Biochemist: This site on a cytidylate kinase-like family protein from Eubacteriales offers greasy strands with backbone groups needing partners, surrounded by helices mixing hydrophobic and charged side chains. How does a 63-residue minibinder satisfy all that?

The target: MSGPFYAMKFPLGVGNTTRHDDIYYEQRKIITNIADRENCIIVGRCADYTLQDHDNILKIYIYAPYEARMRNCVDILKMKPDAAKKMISDVDKARASYHKHYAGYLPGDYEHMDFTINSASLGIDHSAEVIRDIVLKKFGDMM

The starting binder: KKKHFRIVIIDSASEDDPPDDKIKIVRIKNGDFTFVIVAFSSNDGIKILKSLLRFLARSYNFF

The two are predicted to dock like this:
């Protein structure tokens, strides 16, 4: 098995993982550059870890229960149930692996988030309204 | 000197594809107030982002 192919199968391995790390660090530079210069909303890519020492930061974890995600996959995205189960598992594993690898903790770790919101409980529109209210409460005097 | 706020969303509710190198950057301007949305996800995460965009288009007028 060649080195490049082997590294792609085991992204945390020594030697052939540099391409994944290069992408992460380039994205980290983009995030930091924007956060240093602009009011911003950053979605994903361990930005909670990357920006953790910045002033005036709000870190929000958004999730939905498994059954709500299954309904969305089957009823909205029209997936077969077994395919939906596999996709949810694969996405969750990929998210956990990525965040743990670069940030050192799982996504949504309560020690590292300011708020956690169940988007299925409120629905998307009301979840966005709650986030707006938190933003106004925390940053309203900056606007 | 300059005060900026940073809102970080970690989204585990959407059924996005695994992380990719695609980036979506949107600048939203309302008078003198501007902010930037940066997202590293496929179209599958767009529901939360759509709601945030409505929030940003409406709520960053002056209060």
């Amino acid at each position: 098995m060649s080195g490049p192919f082997y590294a792609m199968k085991f992204p945390l391995g020594v030697g052939n993982t540099t391409r994944h790390d290069d992408i992460y660090y380039e994205q980290r530079k983009i995030i930091t550059n924007i956060a240093d210069r602009e009011n911003c909303i950053i979605v994903g890519r361990c930005a909670d870890y990357t920006l953790q020492d910045h002033d005036n930061i709000l870190k929000i974890y958004i999730y939905a229960p498994y059954e709500a995600r299954m309904r969305n996959c089957v009823d909205i995205l029209k997936m077969k149930p077994d395919a939906a189960k596999k996709m949810i598992s694969d996405v969750d594993k990929a998210r956990a692996s990525y965040h743990k690898h670069y940030a050192g903790y799982l996504p949504g770790d309560y020690e590292h988030m300011d708020f956690t919101i169940n988007s299925a409980s409120l629905g998307i529109d009301h979840s966005a309204e709650v986030i707006r209210d938190i933003v106004l409460k925390k940053f309203g005097d900056m606007m | 000197k300059k005060k900026h706020f940073r809102i970080v969303i970690i989204d585990s509710a959407s059924e996005d594809d695994p992380p990719d190198d695609k980036i979506k950057i949107v600048r939203i301007k309302n008078g003198d107030f501007t902010f930037v949305i940066v997202a590293f996800s496929s179209n599958d995460g767009i529901k939360i982002l759509k709601s945030l965009l409505r929030f940003l288009a409406r709520s960053y007028n002056f209060f």

Structural biologist: Its first strand runs between two target strands, hydrogen-bonding to both, while its third strand and helix lie alongside. All structures and binding outcomes here come from prediction, not measurement.

Biochemist: Would the binder variant F35->M/Y60->M bind less well than the start?

Structural biologist: No, it is predicted to bind better, and becomes the current lead. On the third strand, F35 only grazes target N39, whereas flexible methionine settles against N39, C40 and I41. In the helix, M60 largely gives up tyrosine's contact with target M143, so position 35 is the likelier contributor.

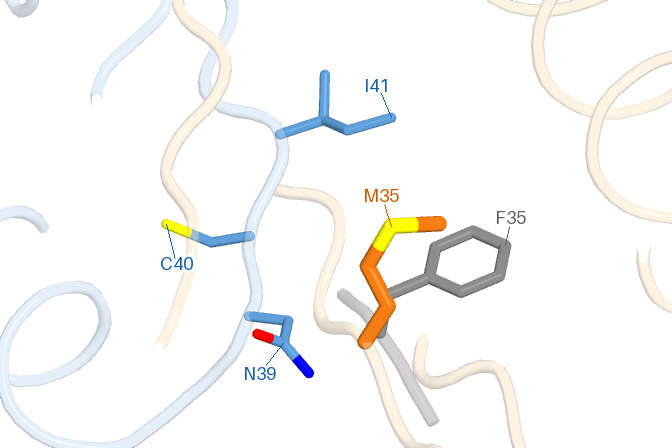
F35->M beside target N39, C40 and I41, with the old side chain gray, the new orange and target residues blue. The close-ups each come from a single predicted structure, whose polar contacts are dashed; the text follows the consensus of the predictions, so the two can differ.

Biochemist: Is D11->Y/E15->T a downgrade from the current lead?

Structural biologist: No, a predicted lateral move, so the lead stays. Y11 trades a backbone hydrogen bond to target R95 for packing on I62. Loop residue T15 loses glutamate's salt bridge to target R69, but neighbouring backbone picks up that arginine, perhaps compensating.

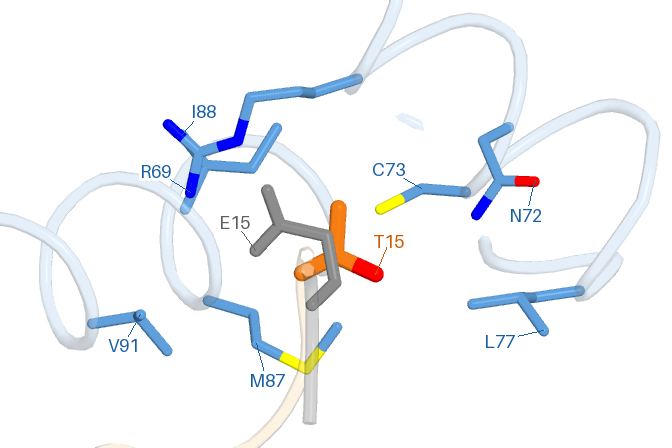
E15->T near target R69, C73, M87 and I88.

Biochemist: Is R27->P/V38->R/I48->V worth pursuing?

Structural biologist: No, predicted binding is far worse, with no reliable placement. In the lead, V38 rests against target I42, and I48 against I62 and I124. Arginine may intrude on that oily patch, valine may underfill it, and proline could distort the binder's second strand.

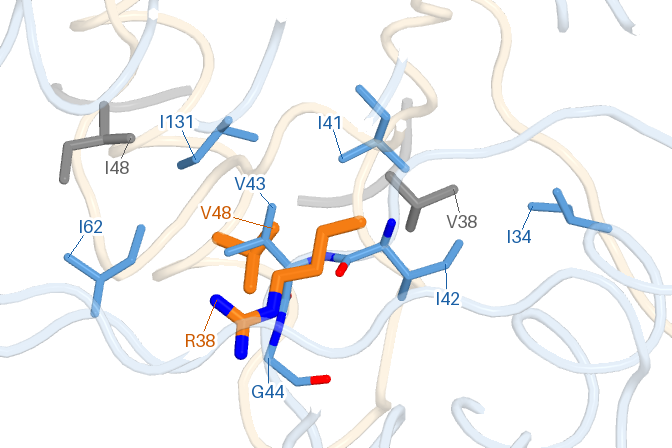
V38->R and I48->V laid onto the earlier pose, near target I34, I42 and I62.

Biochemist: Does H4->K/V36->R make the association less stable?

Structural biologist: Yes, far less in the prediction, which finds no convincing arrangement. H4 had lain along target R37 to N39, and V36 against I34 and E38. A long, charged side chain may fit poorly at that paired strand position.

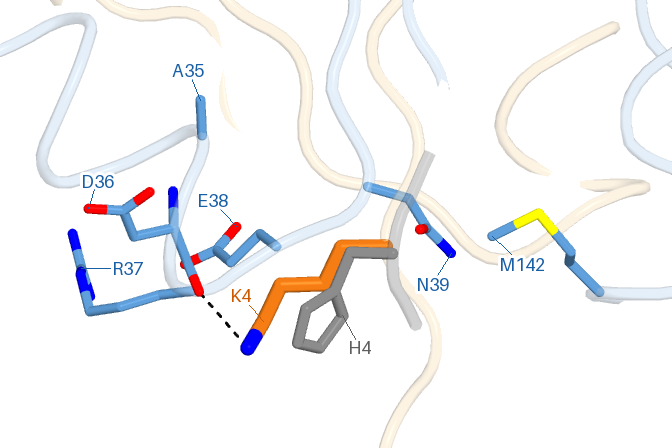
H4->K near target R37, E38 and N39.

Biochemist: Would I7->V/I23->A/L49->S bind less well?

Structural biologist: Yes, far less well by prediction, and its position is uncertain. The lead's I7 touches target I41 and V135, L49 touches V43, and the binder's I23 brushes target I30. Shrinking all three plausibly removes too much hydrophobic packing.

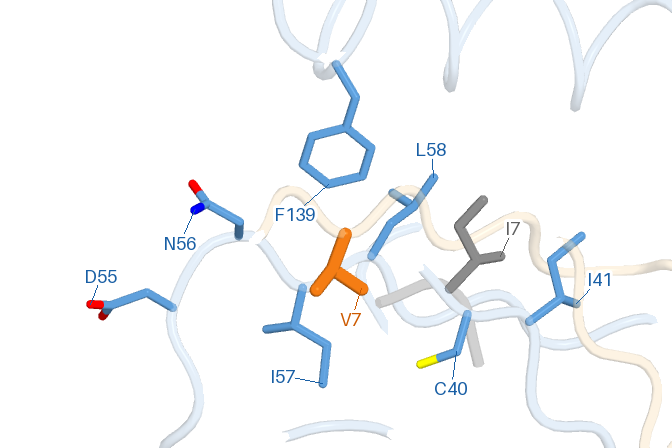
I7->V laid onto the earlier pose, near target C40, I41 and F139.

Biochemist: Should A13->H/M35->F/F40->M count as a downgrade?

Structural biologist: Yes, a predicted downgrade. H13 reaches target S119, but F35 loses target C40, and M40 keeps only R45 where phenylalanine also covered Q27 and I31. The lost packing may outweigh the gain.

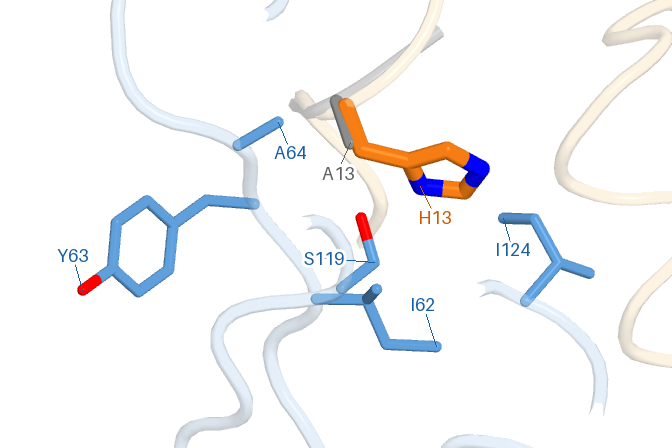
A13->H near target I62, Y63, A64 and S119.

Biochemist: Is R6->W/S12->F/L52->E worth pursuing?

Structural biologist: No, it is expected to bind far worse. The binder shifts, with W6 occupying F5's former place by target F139. F12 loses serine's hydrogen bond to target Y61, and E52 leaves target I131, a poor partner for a carboxylate.

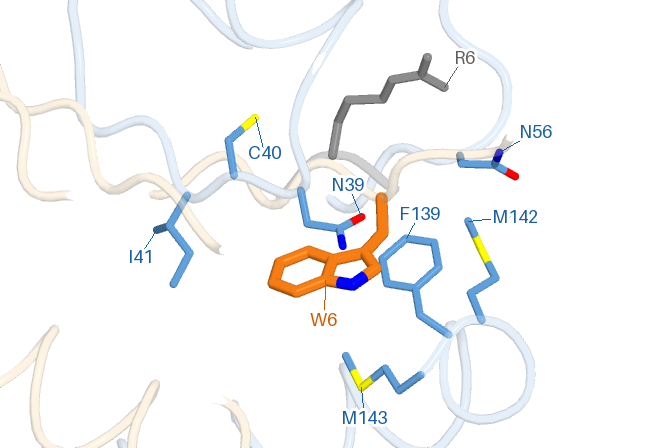
R6->W near target N39, C40, F139 and M143.

Biochemist: Does K2->R/F55->L destabilize the association?

Structural biologist: No, the modelled association is more stable, making this the current lead. Position 2 has no lasting contact either way. L55 keeps target A128, E129 and R132, while the helix releases D125 and binder I48 gains A128. The smaller side chain may let the helix seat better.

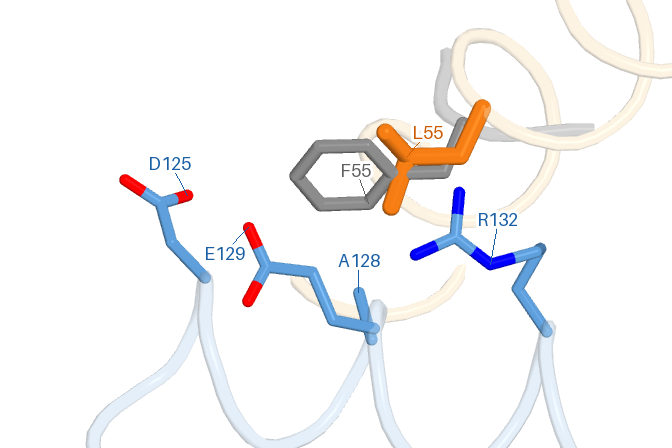
F55->L near target D125, A128, E129 and R132.

Biochemist: Would H4->K/D20->P/I37->L bind less well?

Structural biologist: Yes, far less well, as predicted. K4 loses target N39, and L37 moves from target I41 to V43. Proline, which lacks an amide hydrogen and restricts the loop, loses D20's backbone hydrogen bonds to target Q27 and R45.

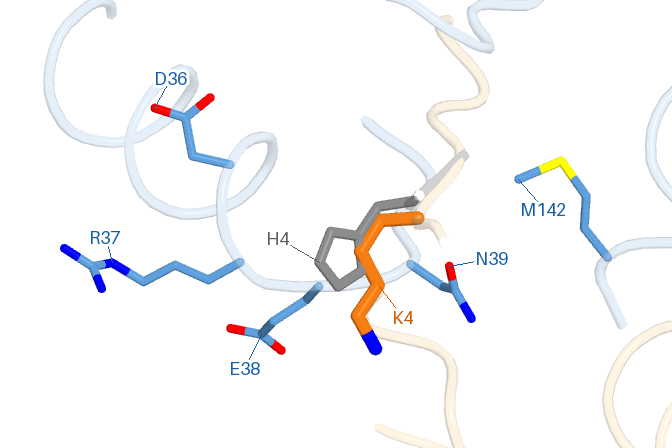
H4->K near target R37, E38 and N39.

Biochemist: Is F5->R/A13->K/L52->M a downgrade?

Structural biologist: Yes, a large computed one, with a shifted pose. R5 abandons phenylalanine's hydrophobic berth among target F139, M142 and M143. K13 brings positive charge near target R69, and M52 exchanges target I131 and R132 for I41.

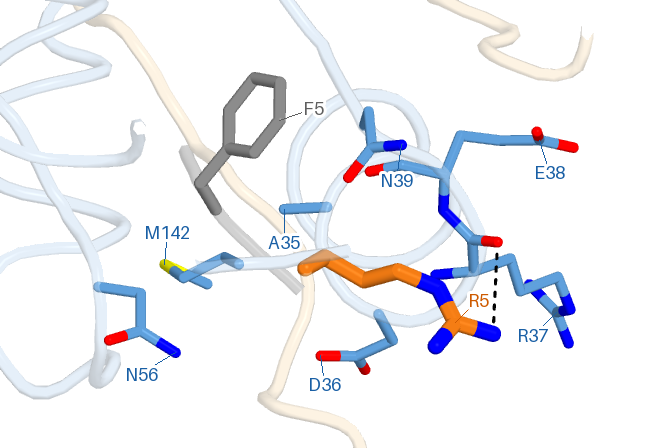
F5->R near target R37, E38, N39 and M142.

Biochemist: Does S12->P/M35->F merit pursuit?

Structural biologist: No, predicted binding is far worse. P12 loses the hydrogen bond to target Y61, and both it and A13 lose backbone pairing with I62, suggesting proline frays the strand's end. F35 again misses target C40.

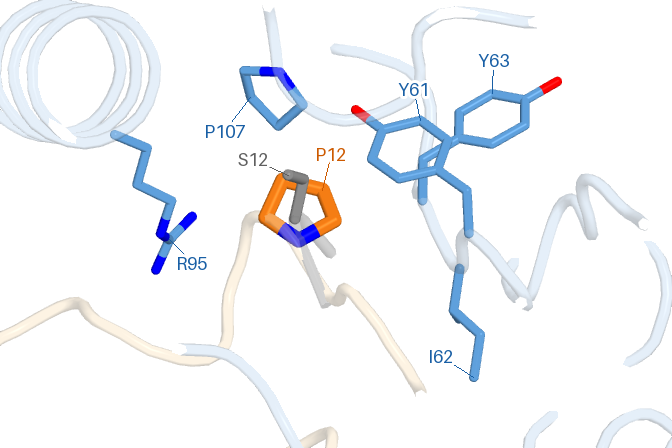
S12->P near target Y61, I62, Y63 and R95.

Biochemist: Does D20->E/F33->L make the association less stable?

Structural biologist: Yes, much less in the model. Glutamate keeps the charge but is longer, and the backbone bonds to target Q27 and R45 disappear again. L33, on the third strand, swaps target M143 for C40 and I41. Either could be responsible.

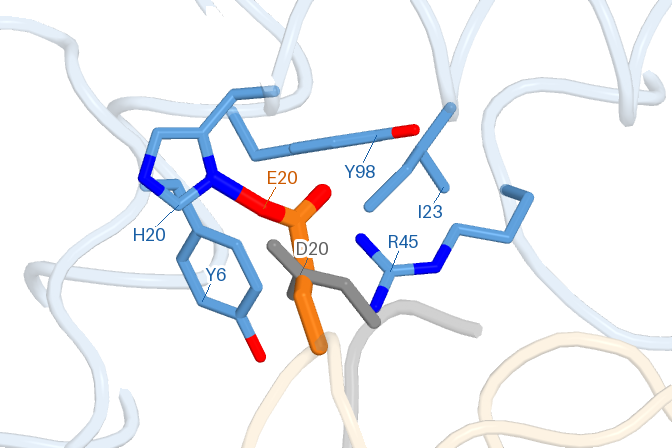
D20->E near target H20, I23 and R45.

Biochemist: Would S51->A/L56->Y bind less well?

Structural biologist: Yes, it is predicted to. Position 51 barely meets the target either way. L56 packs against target R132 and V135, whereas tyrosine finds no stable contact, perhaps being too bulky between the helices.

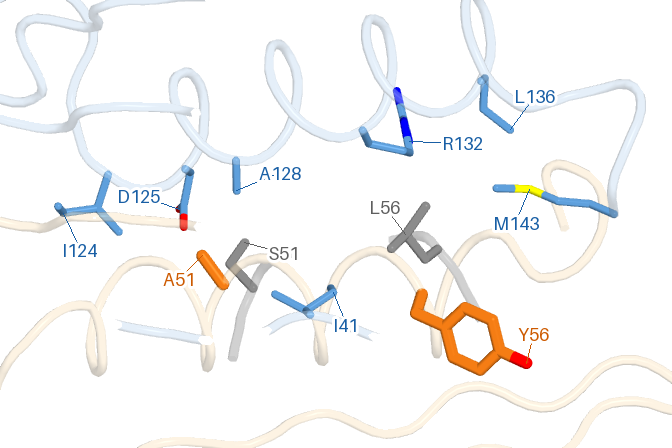
L56->Y and S51->A near target D125, A128, R132 and L136.

Biochemist: Should we consider R6->I/E15->T/L49->A a downgrade?

Structural biologist: No, a predicted upgrade, and now the current lead. I6 forfeits arginine's hydrogen bonds to the target's A35 and D55 backbone, but keeps strand pairing and packing on C40 and I57. A branched hydrophobe plausibly suits that setting. T15 replaces the salt bridge to target R69 with packing, and A49 still touches target I41.

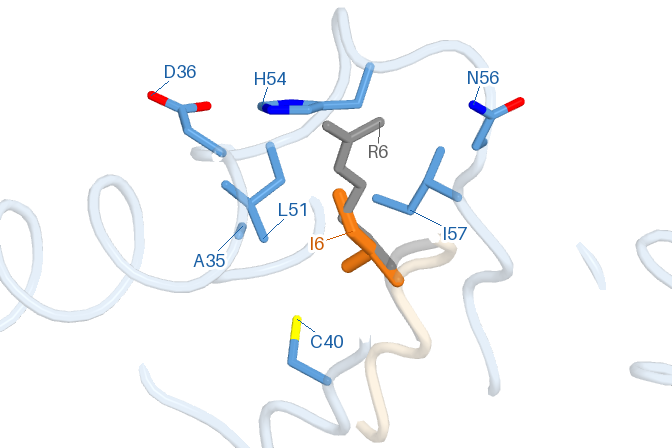
R6->I near target A35, C40, H54 and I57.

Biochemist: Is D11->Y/S12->N/I48->L worth pursuing?

Structural biologist: Yes, predicted binding improves, so it becomes the current lead. Y11 again trades target R95 for I62. N12 loses the hydrogen bond to target Y61 but keeps backbone pairing and packs on R95, which gains hydrogen bonds from binder S14 and D16. L48 retains isoleucine's partners. Y11 appeared in a lateral move earlier, so the combination may matter.

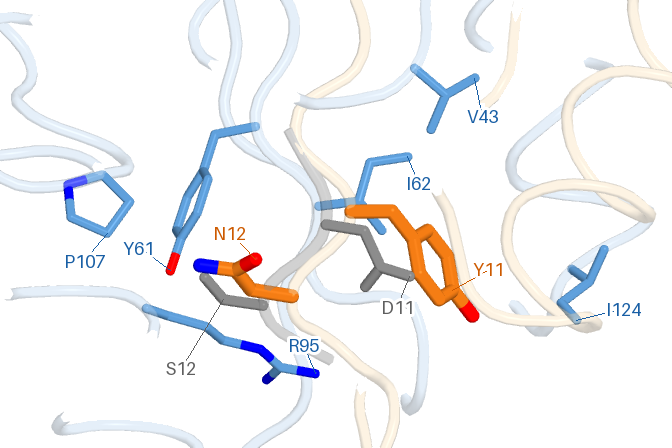
S12->N and D11->Y near target Y61, I62 and R95.

Biochemist: Does A13->I/V36->R/N61->K destabilize the association?

Structural biologist: Yes, greatly, in the prediction. I13 adds target I62 and S119, R36 forms a salt bridge with target E38, and position 61 stays uninvolved. Binder N12 loses target R95, but the contacts hardly explain so large a drop.

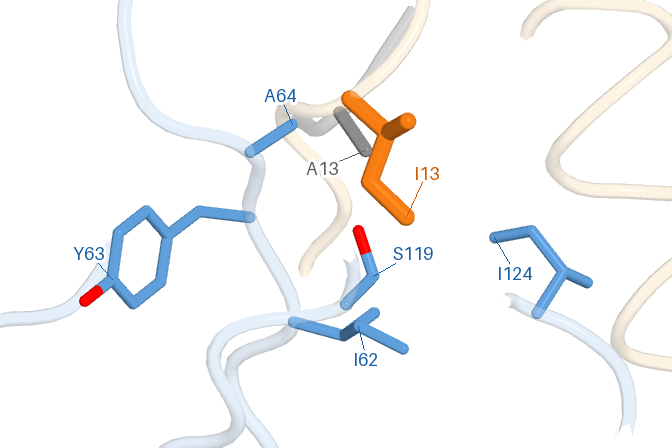
A13->I near target I62, Y63, A64 and S119.

Biochemist: Would H4->K/L56->V bind less well?

Structural biologist: No, about as well by prediction, so the lead stays. K4 keeps only target R37 and E38, and shorter V56 just skims target R132, V135 and M143. Those losses seem tolerable, which points suspicion at the mutations accompanying K4 earlier.

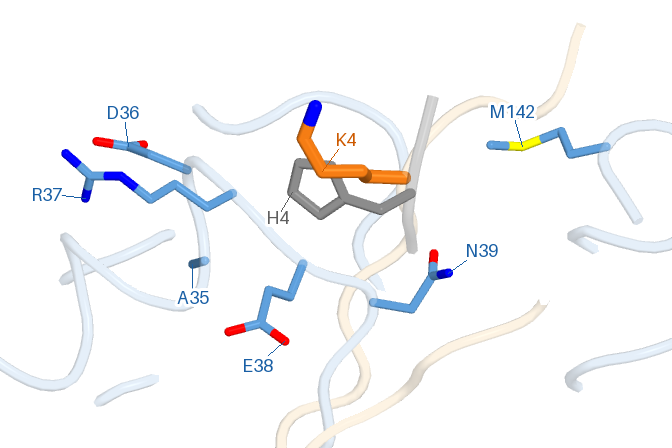
H4->K near target D36, R37, E38 and N39.

Biochemist: Which design comes out best?

Structural biologist: The lead that gained D11->Y/S12->N/I48->L. It also carries K2->R/R6->I/E15->T/F35->M/L49->A/F55->L/Y60->M, and is predicted to bind far better than the start, with a confidently modelled interface.

Its sequence: KRKHFIIVIIYNASTDDPPDDKIKIVRIKNGDFTMVIVAFSSNDGIKLAKSLLRLLARSMNFF

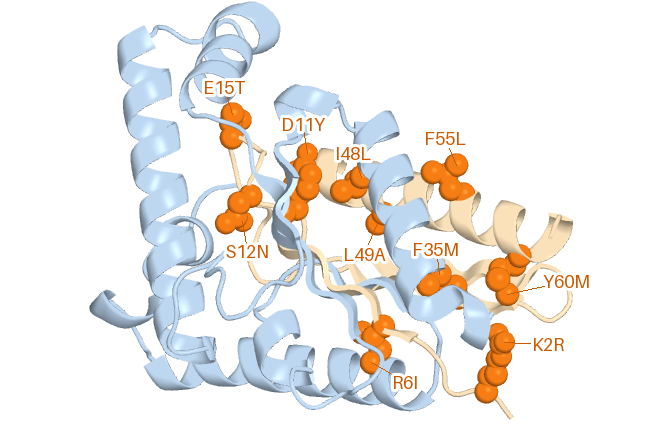
The final complex, with the target pale blue, the binder pale orange and side chains differing from the start as orange spheres.

Biochemist: So what does this target want?

Structural biologist: The predictions favor a hydrophobic strand at binder positions 5 to 11, paired with target C40 to G44 and N56 to I62, with phenylalanine at 5 and isoleucine at 6 and 7. The following loop does best with a small polar residue at 12, alanine at 13 and aspartate at 20, preserving backbone hydrogen bonds. On the third strand they favor methionine at 35 and valines at 36 and 38, followed by F40. Leucines at 48, 52 and 55 suit the target helix from I124 to R132, with leucine or valine at 56.

Avoid charge at 5, 36, 38 and 52, proline at 12 or 20, larger residues at 13, and aromatics at 35 or 56. Every variant changes several residues, so these preferences remain inferences.